# Design review: a helical minibinder for a sarcosine oxidase gamma subunit

This site posed the problem of covering hydrophobic surface while satisfying the charged and polar groups beside it. The target, a Planctomycetaceae protein of the sarcosine oxidase gamma subunit family, presented several glutamates, an arginine and exposed loop backbone next to nonpolar side chains. The binder was a 64-residue helical miniprotein. All structures and binding outcomes here were computed, not measured.

Target sequence: MTETINRQSPIQQLLADRRPEWMSQTELPLVLRFQDEAAEESLMQRLGLCDFSGLPKLGLKGVEAGDWLRAQGVDVPNSTYETRRLSDGGWIGCLGKNEYLLESSPANEVVPTLNRRLHSESNRLLRVERQDASFLLTGSLAPGVLAQTCGINIAEASPGRLILTRVAGVSCVVLPDFLEETRAYRLWFDCSYAVYLWETLLNICAESGGDAIGVGVIIAATLP

Starting binder: MSEREEEEMRFKYREALYYALLEPEDLLTPEEREEIKAKIRSGASAEELEALYRRMEAIVEARR

Predicted starting complex, target first:
Amino acid sequence: MTETINRQSPIQQLLADRRPEWMSQTELPLVLRFQDEAAEESLMQRLGLCDFSGLPKLGLKGVEAGDWLRAQGVDVPNSTYETRRLSDGGWIGCLGKNEYLLESSPANEVVPTLNRRLHSESNRLLRVERQDASFLLTGSLAPGVLAQTCGINIAEASPGRLILTRVAGVSCVVLPDFLEETRAYRLWFDCSYAVYLWETLLNICAESGGDAIGVGVIIAATLP
Amino acid sequence: MSEREEEEMRFKYREALYYALLEPEDLLTPEEREEIKAKIRSGASAEELEALYRRMEAIVEARR
Repeated sequence: MTETINRQSPIQQLLADRRPEWMSQTELPLVLRFQDEAAEESLMQRLGLCDFSGLPKLGLKGVEAGDWLRAQGVDVPNSTYETRRLSDGGWIGCLGKNEYLLESSPANEVVPTLNRRLHSESNRLLRVERQDASFLLTGSLAPGVLAQTCGINIAEASPGRLILTRVAGVSCVVLPDFLEETRAYRLWFDCSYAVYLWETLLNICAESGGDAIGVGVIIAATLP
Repeated sequence: MSEREEEEMRFKYREALYYALLEPEDLLTPEEREEIKAKIRSGASAEELEALYRRMEAIVEARR
């Protein structure tokens, strides 16, 4: 007997306990919604927390990494901490000289394609093994949540540049962003801290009426 | 259709409409995209969601 097991979020049980609707036509462990879309749209605009850990991620390193990515059609950032949008709505960011971090959007086209095309590795071009989780914190109250949990002034940070800082004691890569006109923050961190960080951030969100949201309202907000 | 079957079909077509919004060729107009978002938001029946999905699928195919 062989059973196909869907990949799981590092916080899978915490998500499942809310009995959400899952995206079912993909192997990605993404919650589509926890409750009706109108309520989640309001949460996204005011204060929402979404688990992005199921989105495909890729770390690349080496003196040839940038040129290889460009040959695949990726718009590659040229300076440390700069980011660019991927064609599927995801992100590429520069973590340092010749080192890149990529995350696909729920459309899930770019990272899987790059993985299929990367046939061989060397000191000049290799995958960086990462055990990453990621969250999206959204809404007009999101800067206040970060003000309580970060030692730097995240609320005034420019969108589109990576910030390496601690969030509630967890070392994170933070990307300030917008979903249309709504403030957002992407958090990337080691998956070993995912349960702690989810519970900590969600408790803080709840004090101001925030809650968990699925990717459905994010999809609706980020496309033309 | 039983309540379970109706709920399953609503899930199916709501999810399919989200994938239509992710369509990479950008073949739907802003007005058509807003129609999808509004239908999803409205708590529409499985029949209404399916009808919208089929219509949007036909539009995309005709413009491809």

Each variant was compared with its parent sequence, the best design up to that point.

## The first helix and the target's loops

The first variant changed binder tyrosine 19 to lysine and alanine 62 to arginine. Tyr19 had rested against target Met23 and Gln25, while Ala62, in the third helix, had no consistent contact. The predicted outcome was a decline in binding. The variant could not be placed reliably on the target, and neither mutation could be blamed alone.

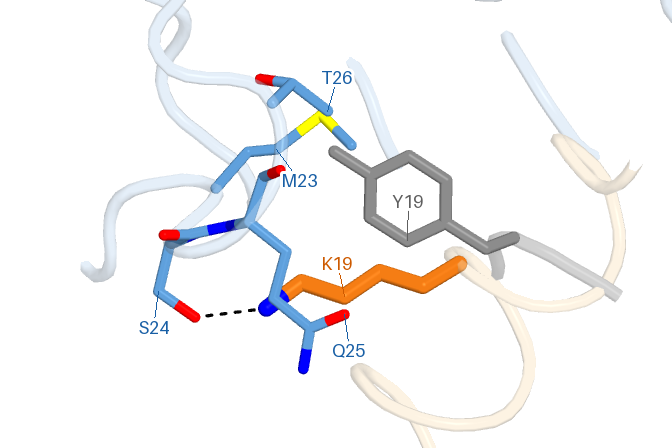
Tyrosine 19 to lysine is shown with the old side chain gray, the new one orange, and target Met23, Ser24, Gln25 and Thr26 blue. Each close-up shows one of several predicted models, with close polar atoms joined by dashes; only those that persist from model to model count as bonds in the text.

Binder arginine 14 to glutamine was paired with leucine 22 to phenylalanine. Arg14 had formed salt bridges with target Glu21 and Glu37, and Leu22 had touched target Pro106, Ala107 and Ile219. Predicted binding deteriorated sharply, leaving no dependable binding geometry. Lost charge pairing, crowding by the larger ring, or both could have been responsible.

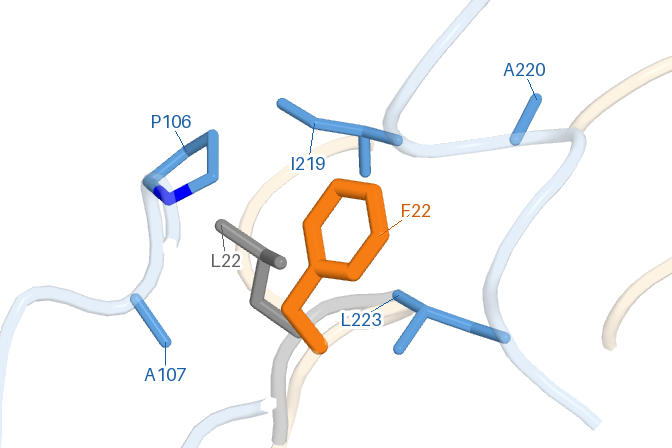
Leucine 22 to phenylalanine is overlaid on the parent's pose near target Pro106, Ala107 and Ile219.

## Around target Glu37

Isoleucine 40 to leucine altered a residue of the binder's second helix that lay against target Glu37. Compared with the parent sequence, this variant was predicted to bind tighter, and it was carried forward. Leu40 kept that contact, while binder Arg14 gained one with target Arg33. Moving the side chain's branch point may have eased local packing.

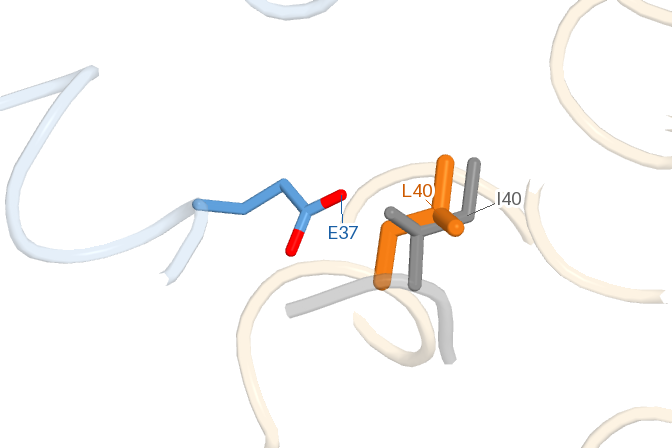
Isoleucine 40 to leucine is shown beside target Glu37.

Binder arginine 14 to histidine replaced the side chain that bridged target Glu21 and Glu37 and lay along target Arg33. With this mutation, the modelled complex was far weaker, and its arrangement was uncertain. Histidine, shorter and mostly uncharged, probably could not pair with both carboxylates.

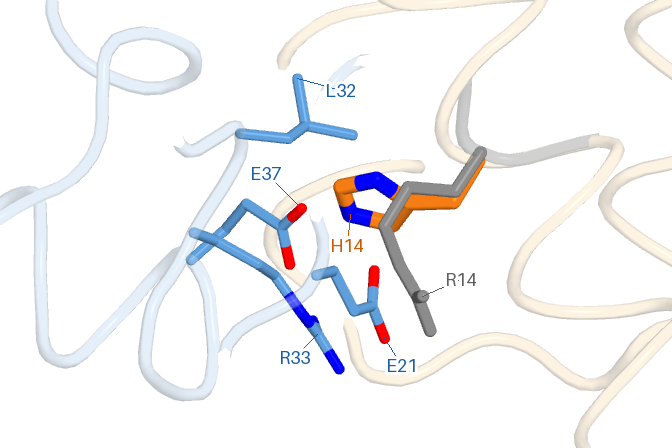
Arginine 14 to histidine is overlaid on the parent's pose among target Glu21, Leu32, Arg33 and Glu37.

Binder arginine 14 to lysine put a different cation at the position between the same two glutamates. The model indicated a greatly weakened interface and gave no trustworthy placement. Positive charge alone was apparently insufficient: arginine's broad guanidinium group can donate hydrogen bonds across a span that lysine's single amine cannot.

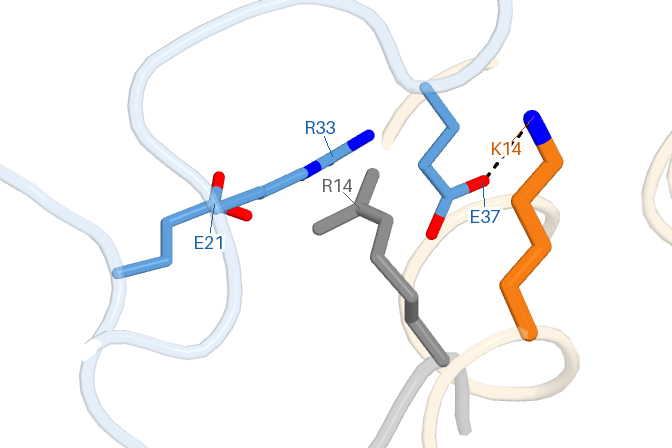
Arginine 14 to lysine is shown with target Glu21, Arg33 and Glu37.

## The first helix and its adjoining loop

The next mutation, glutamate 23 to leucine, fell at a binder loop position with no persistent target contact. The computed result was an improvement in binding, and the variant became the parent sequence. Leu23 also stayed off the target, although binder Tyr19 gained a hydrogen bond to the backbone of target Thr26. The effect was presumably indirect.

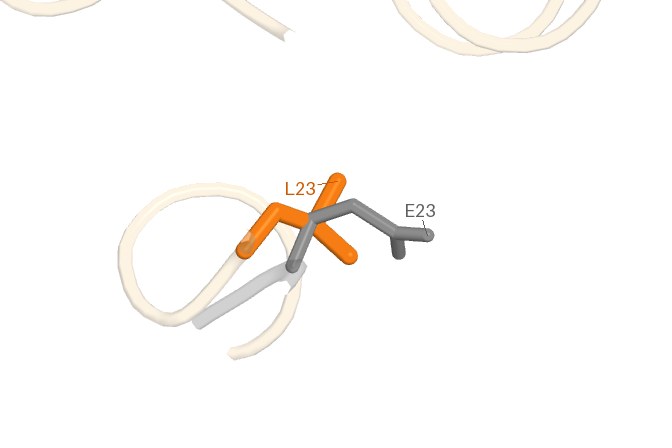
Glutamate 23 to leucine is shown with no target residue near enough to draw.

Binder tyrosine 18 to phenylalanine changed a residue that packed against target Leu32, Glu37, Gly216 and Ile219 and hydrogen-bonded to Glu37. Predicted binding fell steeply, and no convincing complex emerged. Since only the hydroxyl had been removed, its bond to Glu37 was probably central to seating the ring.

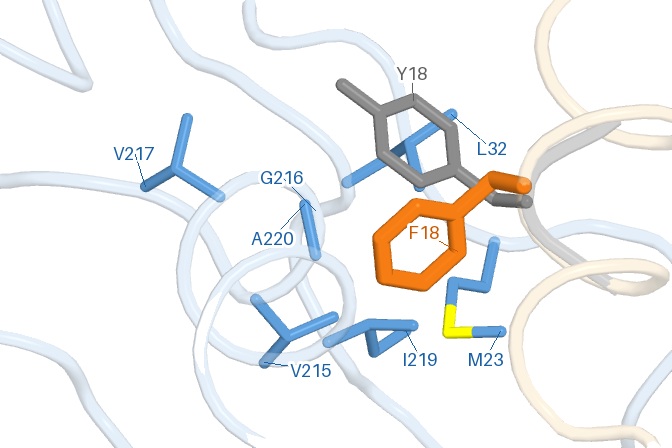
Tyrosine 18 to phenylalanine is overlaid on the parent's pose near target Leu32, Gly216 and Ile219.

Binder leucine 22 to lysine exchanged the side chain covering target Pro106, Ala107 and Ile219. Against the parent sequence, the variant was expected to bind far more weakly. Its contacts could not be assigned, but this nonpolar patch likely offered little compensation for stripping water from a charged amine.

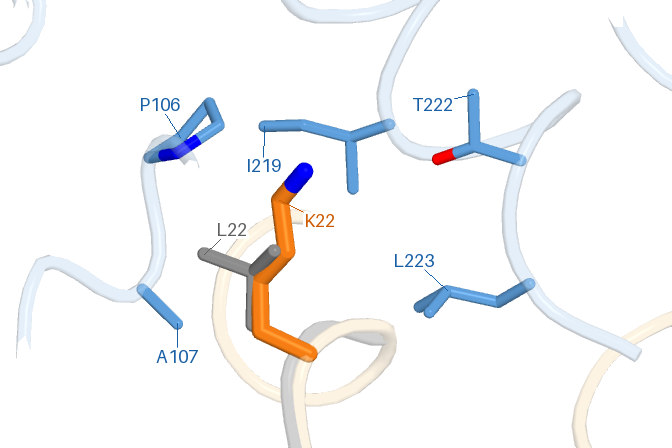
Leucine 22 to lysine is superimposed on the parent's pose beside target Pro106, Ala107 and Ile219.

Binder phenylalanine 11 to alanine removed a ring that touched target Glu21 and Ser24. With alanine in place, the predicted complex was tighter, and the mutation was kept. Ala11 only grazed Glu21, and binder Tyr19 lost its bond to target Thr26. These contacts did not explain the gain, though a bulky hydrophobe may have suited this polar edge poorly.

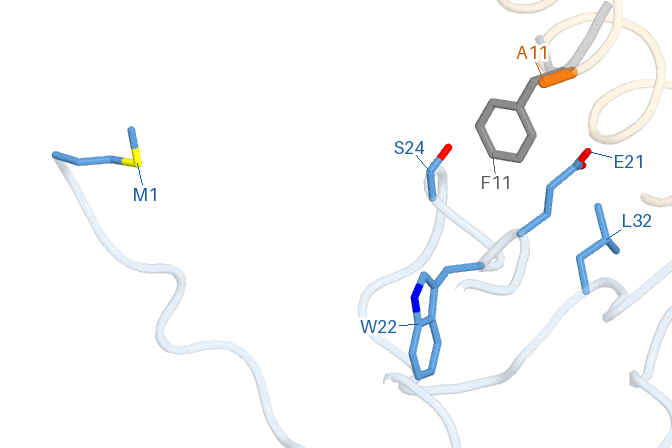
Phenylalanine 11 to alanine is shown near target Glu21, Trp22 and Ser24.

## Facing the target loop from Met23 to Glu27

One variant combined binder glutamate 15 to leucine with leucine 40 to isoleucine. Glu15 had contacted target Met23, Ser24, Gln25 and Leu32, hydrogen-bonding to the Ser24 side chain and the backbone of Ser24 and Gln25. Leu40 had touched target Glu37. Modelling indicated a much weaker interface.

Leu15 reached only Met23, while Ile40 still met Glu37. Binder Tyr18, Tyr19 and Leu21 lost contact with target Ile219, Gln25 and Ala220, respectively. The missing hydrogen bonds plausibly loosened the helix, but the reversion at position 40 may also have contributed.

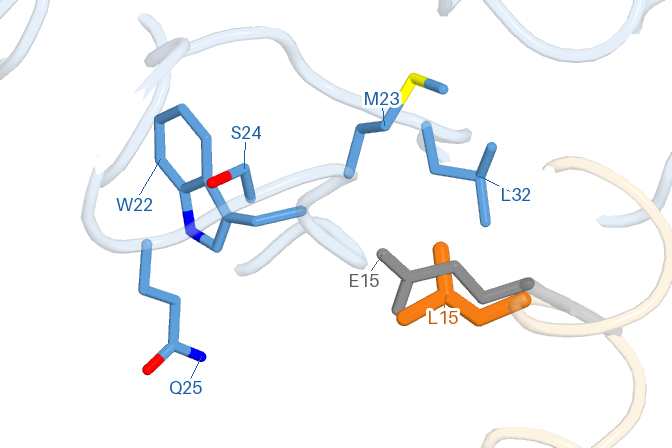
Glutamate 15 to leucine is shown against target Met23, Ser24, Gln25 and Leu32.

Binder tyrosine 19 to lysine was next joined by aspartate 26 to glutamate. Tyr19 had lain against target Met23 and Gln25, and Asp26, in the loop, had no regular partner on the target. The predicted outcome was improved binding, and both mutations entered the parent sequence.

Lys19 merely brushed target Met23, Gln25 and Thr26, and Glu26 made no lasting contact. The backbone of binder Lys12 gained a hydrogen bond to target Gln25, while binder Leu40 eased away from target Glu37. Lys19 had now appeared with opposite outcomes, so its companion mutation or the surrounding sequence presumably mattered. Neither mutation could be credited alone.

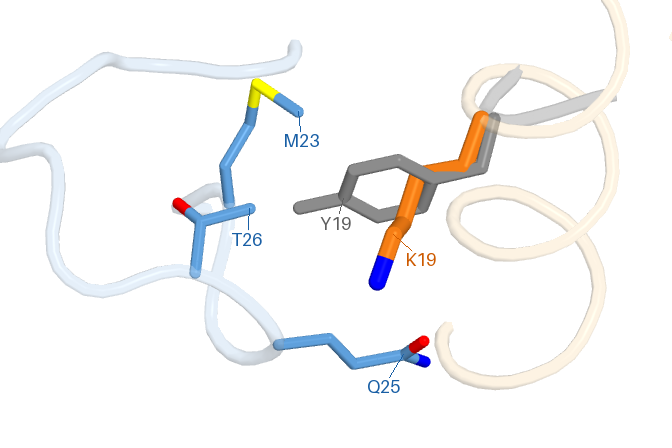
Tyrosine 19 to lysine is shown beside target Met23, Gln25 and Thr26.

Binder glutamate 15 to threonine came with leucine 40 to lysine. Glu15 had hydrogen-bonded to target Ser24 and Gln25, whereas Leu40 now scarcely met target Glu37. Computed binding deteriorated severely, with no well-defined pose. Threonine was probably too short to preserve those bonds, although the lysine's effect was not separated out.

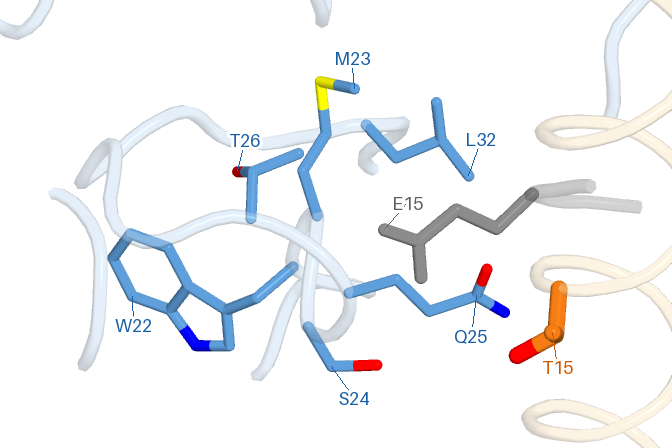
Glutamate 15 to threonine is overlaid on the parent's pose near target Met23, Ser24, Gln25 and Leu32.

Another variant changed binder tyrosine 18 to phenylalanine and lysine 19 to aspartate. Tyr18 had bonded to target Glu37 amid Leu32, Gly216 and Ile219, and Lys19 had skimmed the target loop. The variant was predicted to bind far more weakly than its parent and could not be positioned with confidence. Removing the hydroxyl had already been costly alone, so the aspartate's contribution remained unknown.

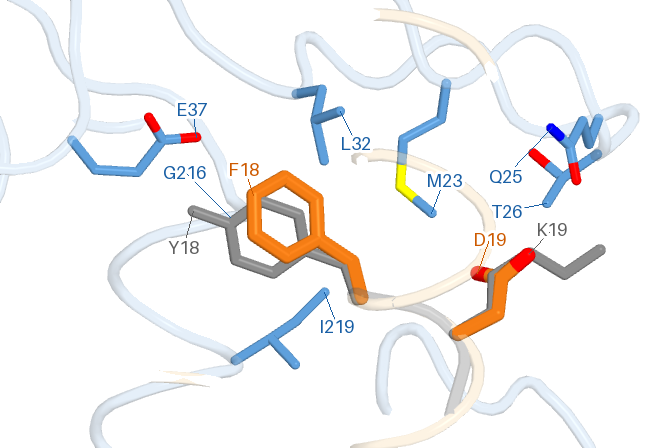
Tyrosine 18 to phenylalanine and lysine 19 to aspartate are overlaid on the parent's pose near target Met23, Gln25, Leu32 and Glu37.

Binder glutamate 15 to tyrosine was introduced alone, replacing the carboxylate bonded to target Ser24 and Gln25. The modelled complex was much weaker. Tyr15 packed against target Met23, Ser24 and Leu32 but made no hydrogen bonds to the target, and binder Lys12 lost its bond to Gln25. Neither that packing nor a new salt bridge from binder Lys19 to target Glu27 appeared to compensate.

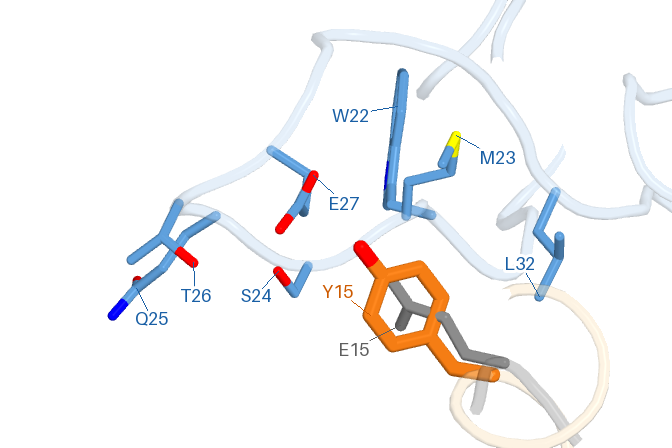
Glutamate 15 to tyrosine is shown with target Met23, Ser24, Gln25, Glu27 and Leu32.

Binder arginine 14 to glutamate was combined with glutamate 15 to tyrosine. The original residues had engaged the target's Glu21–Glu37 pair and its Ser24–Gln25 segment, respectively. The prediction was a greatly weakened interface, without a reliable pose. Placing an acid between two acids likely added repulsion to the loss of the loop hydrogen bonds.

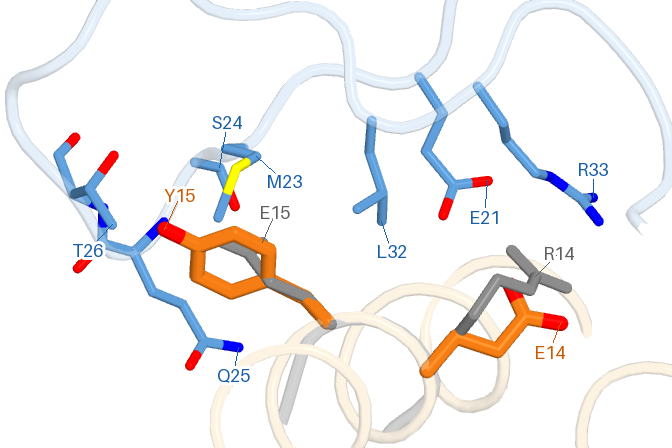
Arginine 14 to glutamate and glutamate 15 to tyrosine are overlaid on the parent's pose near target Glu21, Ser24, Gln25 and Arg33.

## The interface as a whole

The best design carried Ala11, Lys19, Leu23, Glu26 and Leu40. It was predicted to bind far better than the start, with a confidently modelled interface.

Best binder: MSEREEEEMRAKYREALYKALLLPEELLTPEEREEIKAKLRSGASAEELEALYRRMEAIVEARR

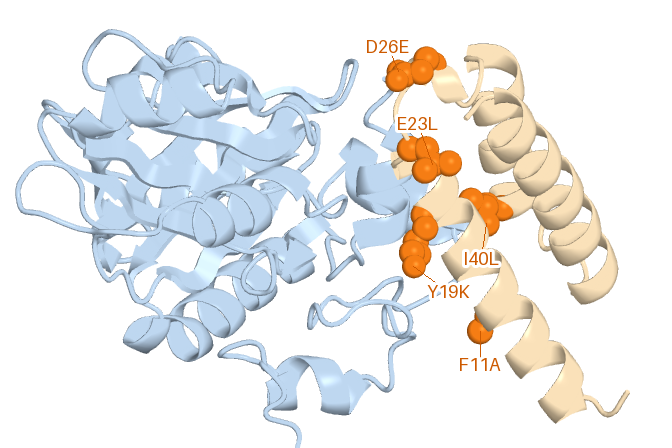
The whole complex is shown with the target pale blue, the binder pale orange, and side chains that differ from the start as orange spheres.

The retained mutations all lay at or beyond the interface's edge, where the predictions favored alanine over phenylalanine at binder position 11 and leucine over isoleucine at 40. Several supporting contacts went untested, including binder Leu21 on target Ile219 and Ala220, binder Lys37 bonded to the Ala220 backbone, and binder Arg41 paired with target Glu41.

At the center, the predictions favored keeping four side chains on the binder's first helix. These were arginine at 14 to bridge target Glu21 and Glu37, glutamate at 15 to hydrogen-bond with target Ser24 and Gln25, tyrosine at 18 to combine packing with a bond to target Glu37, and leucine at 22 to cover target Pro106, Ala107 and Ile219. They disfavored putting a charge on that nonpolar patch, trading the loop hydrogen bonds for bulk, and even such conservative mutations as lysine at 14 or phenylalanine at 18.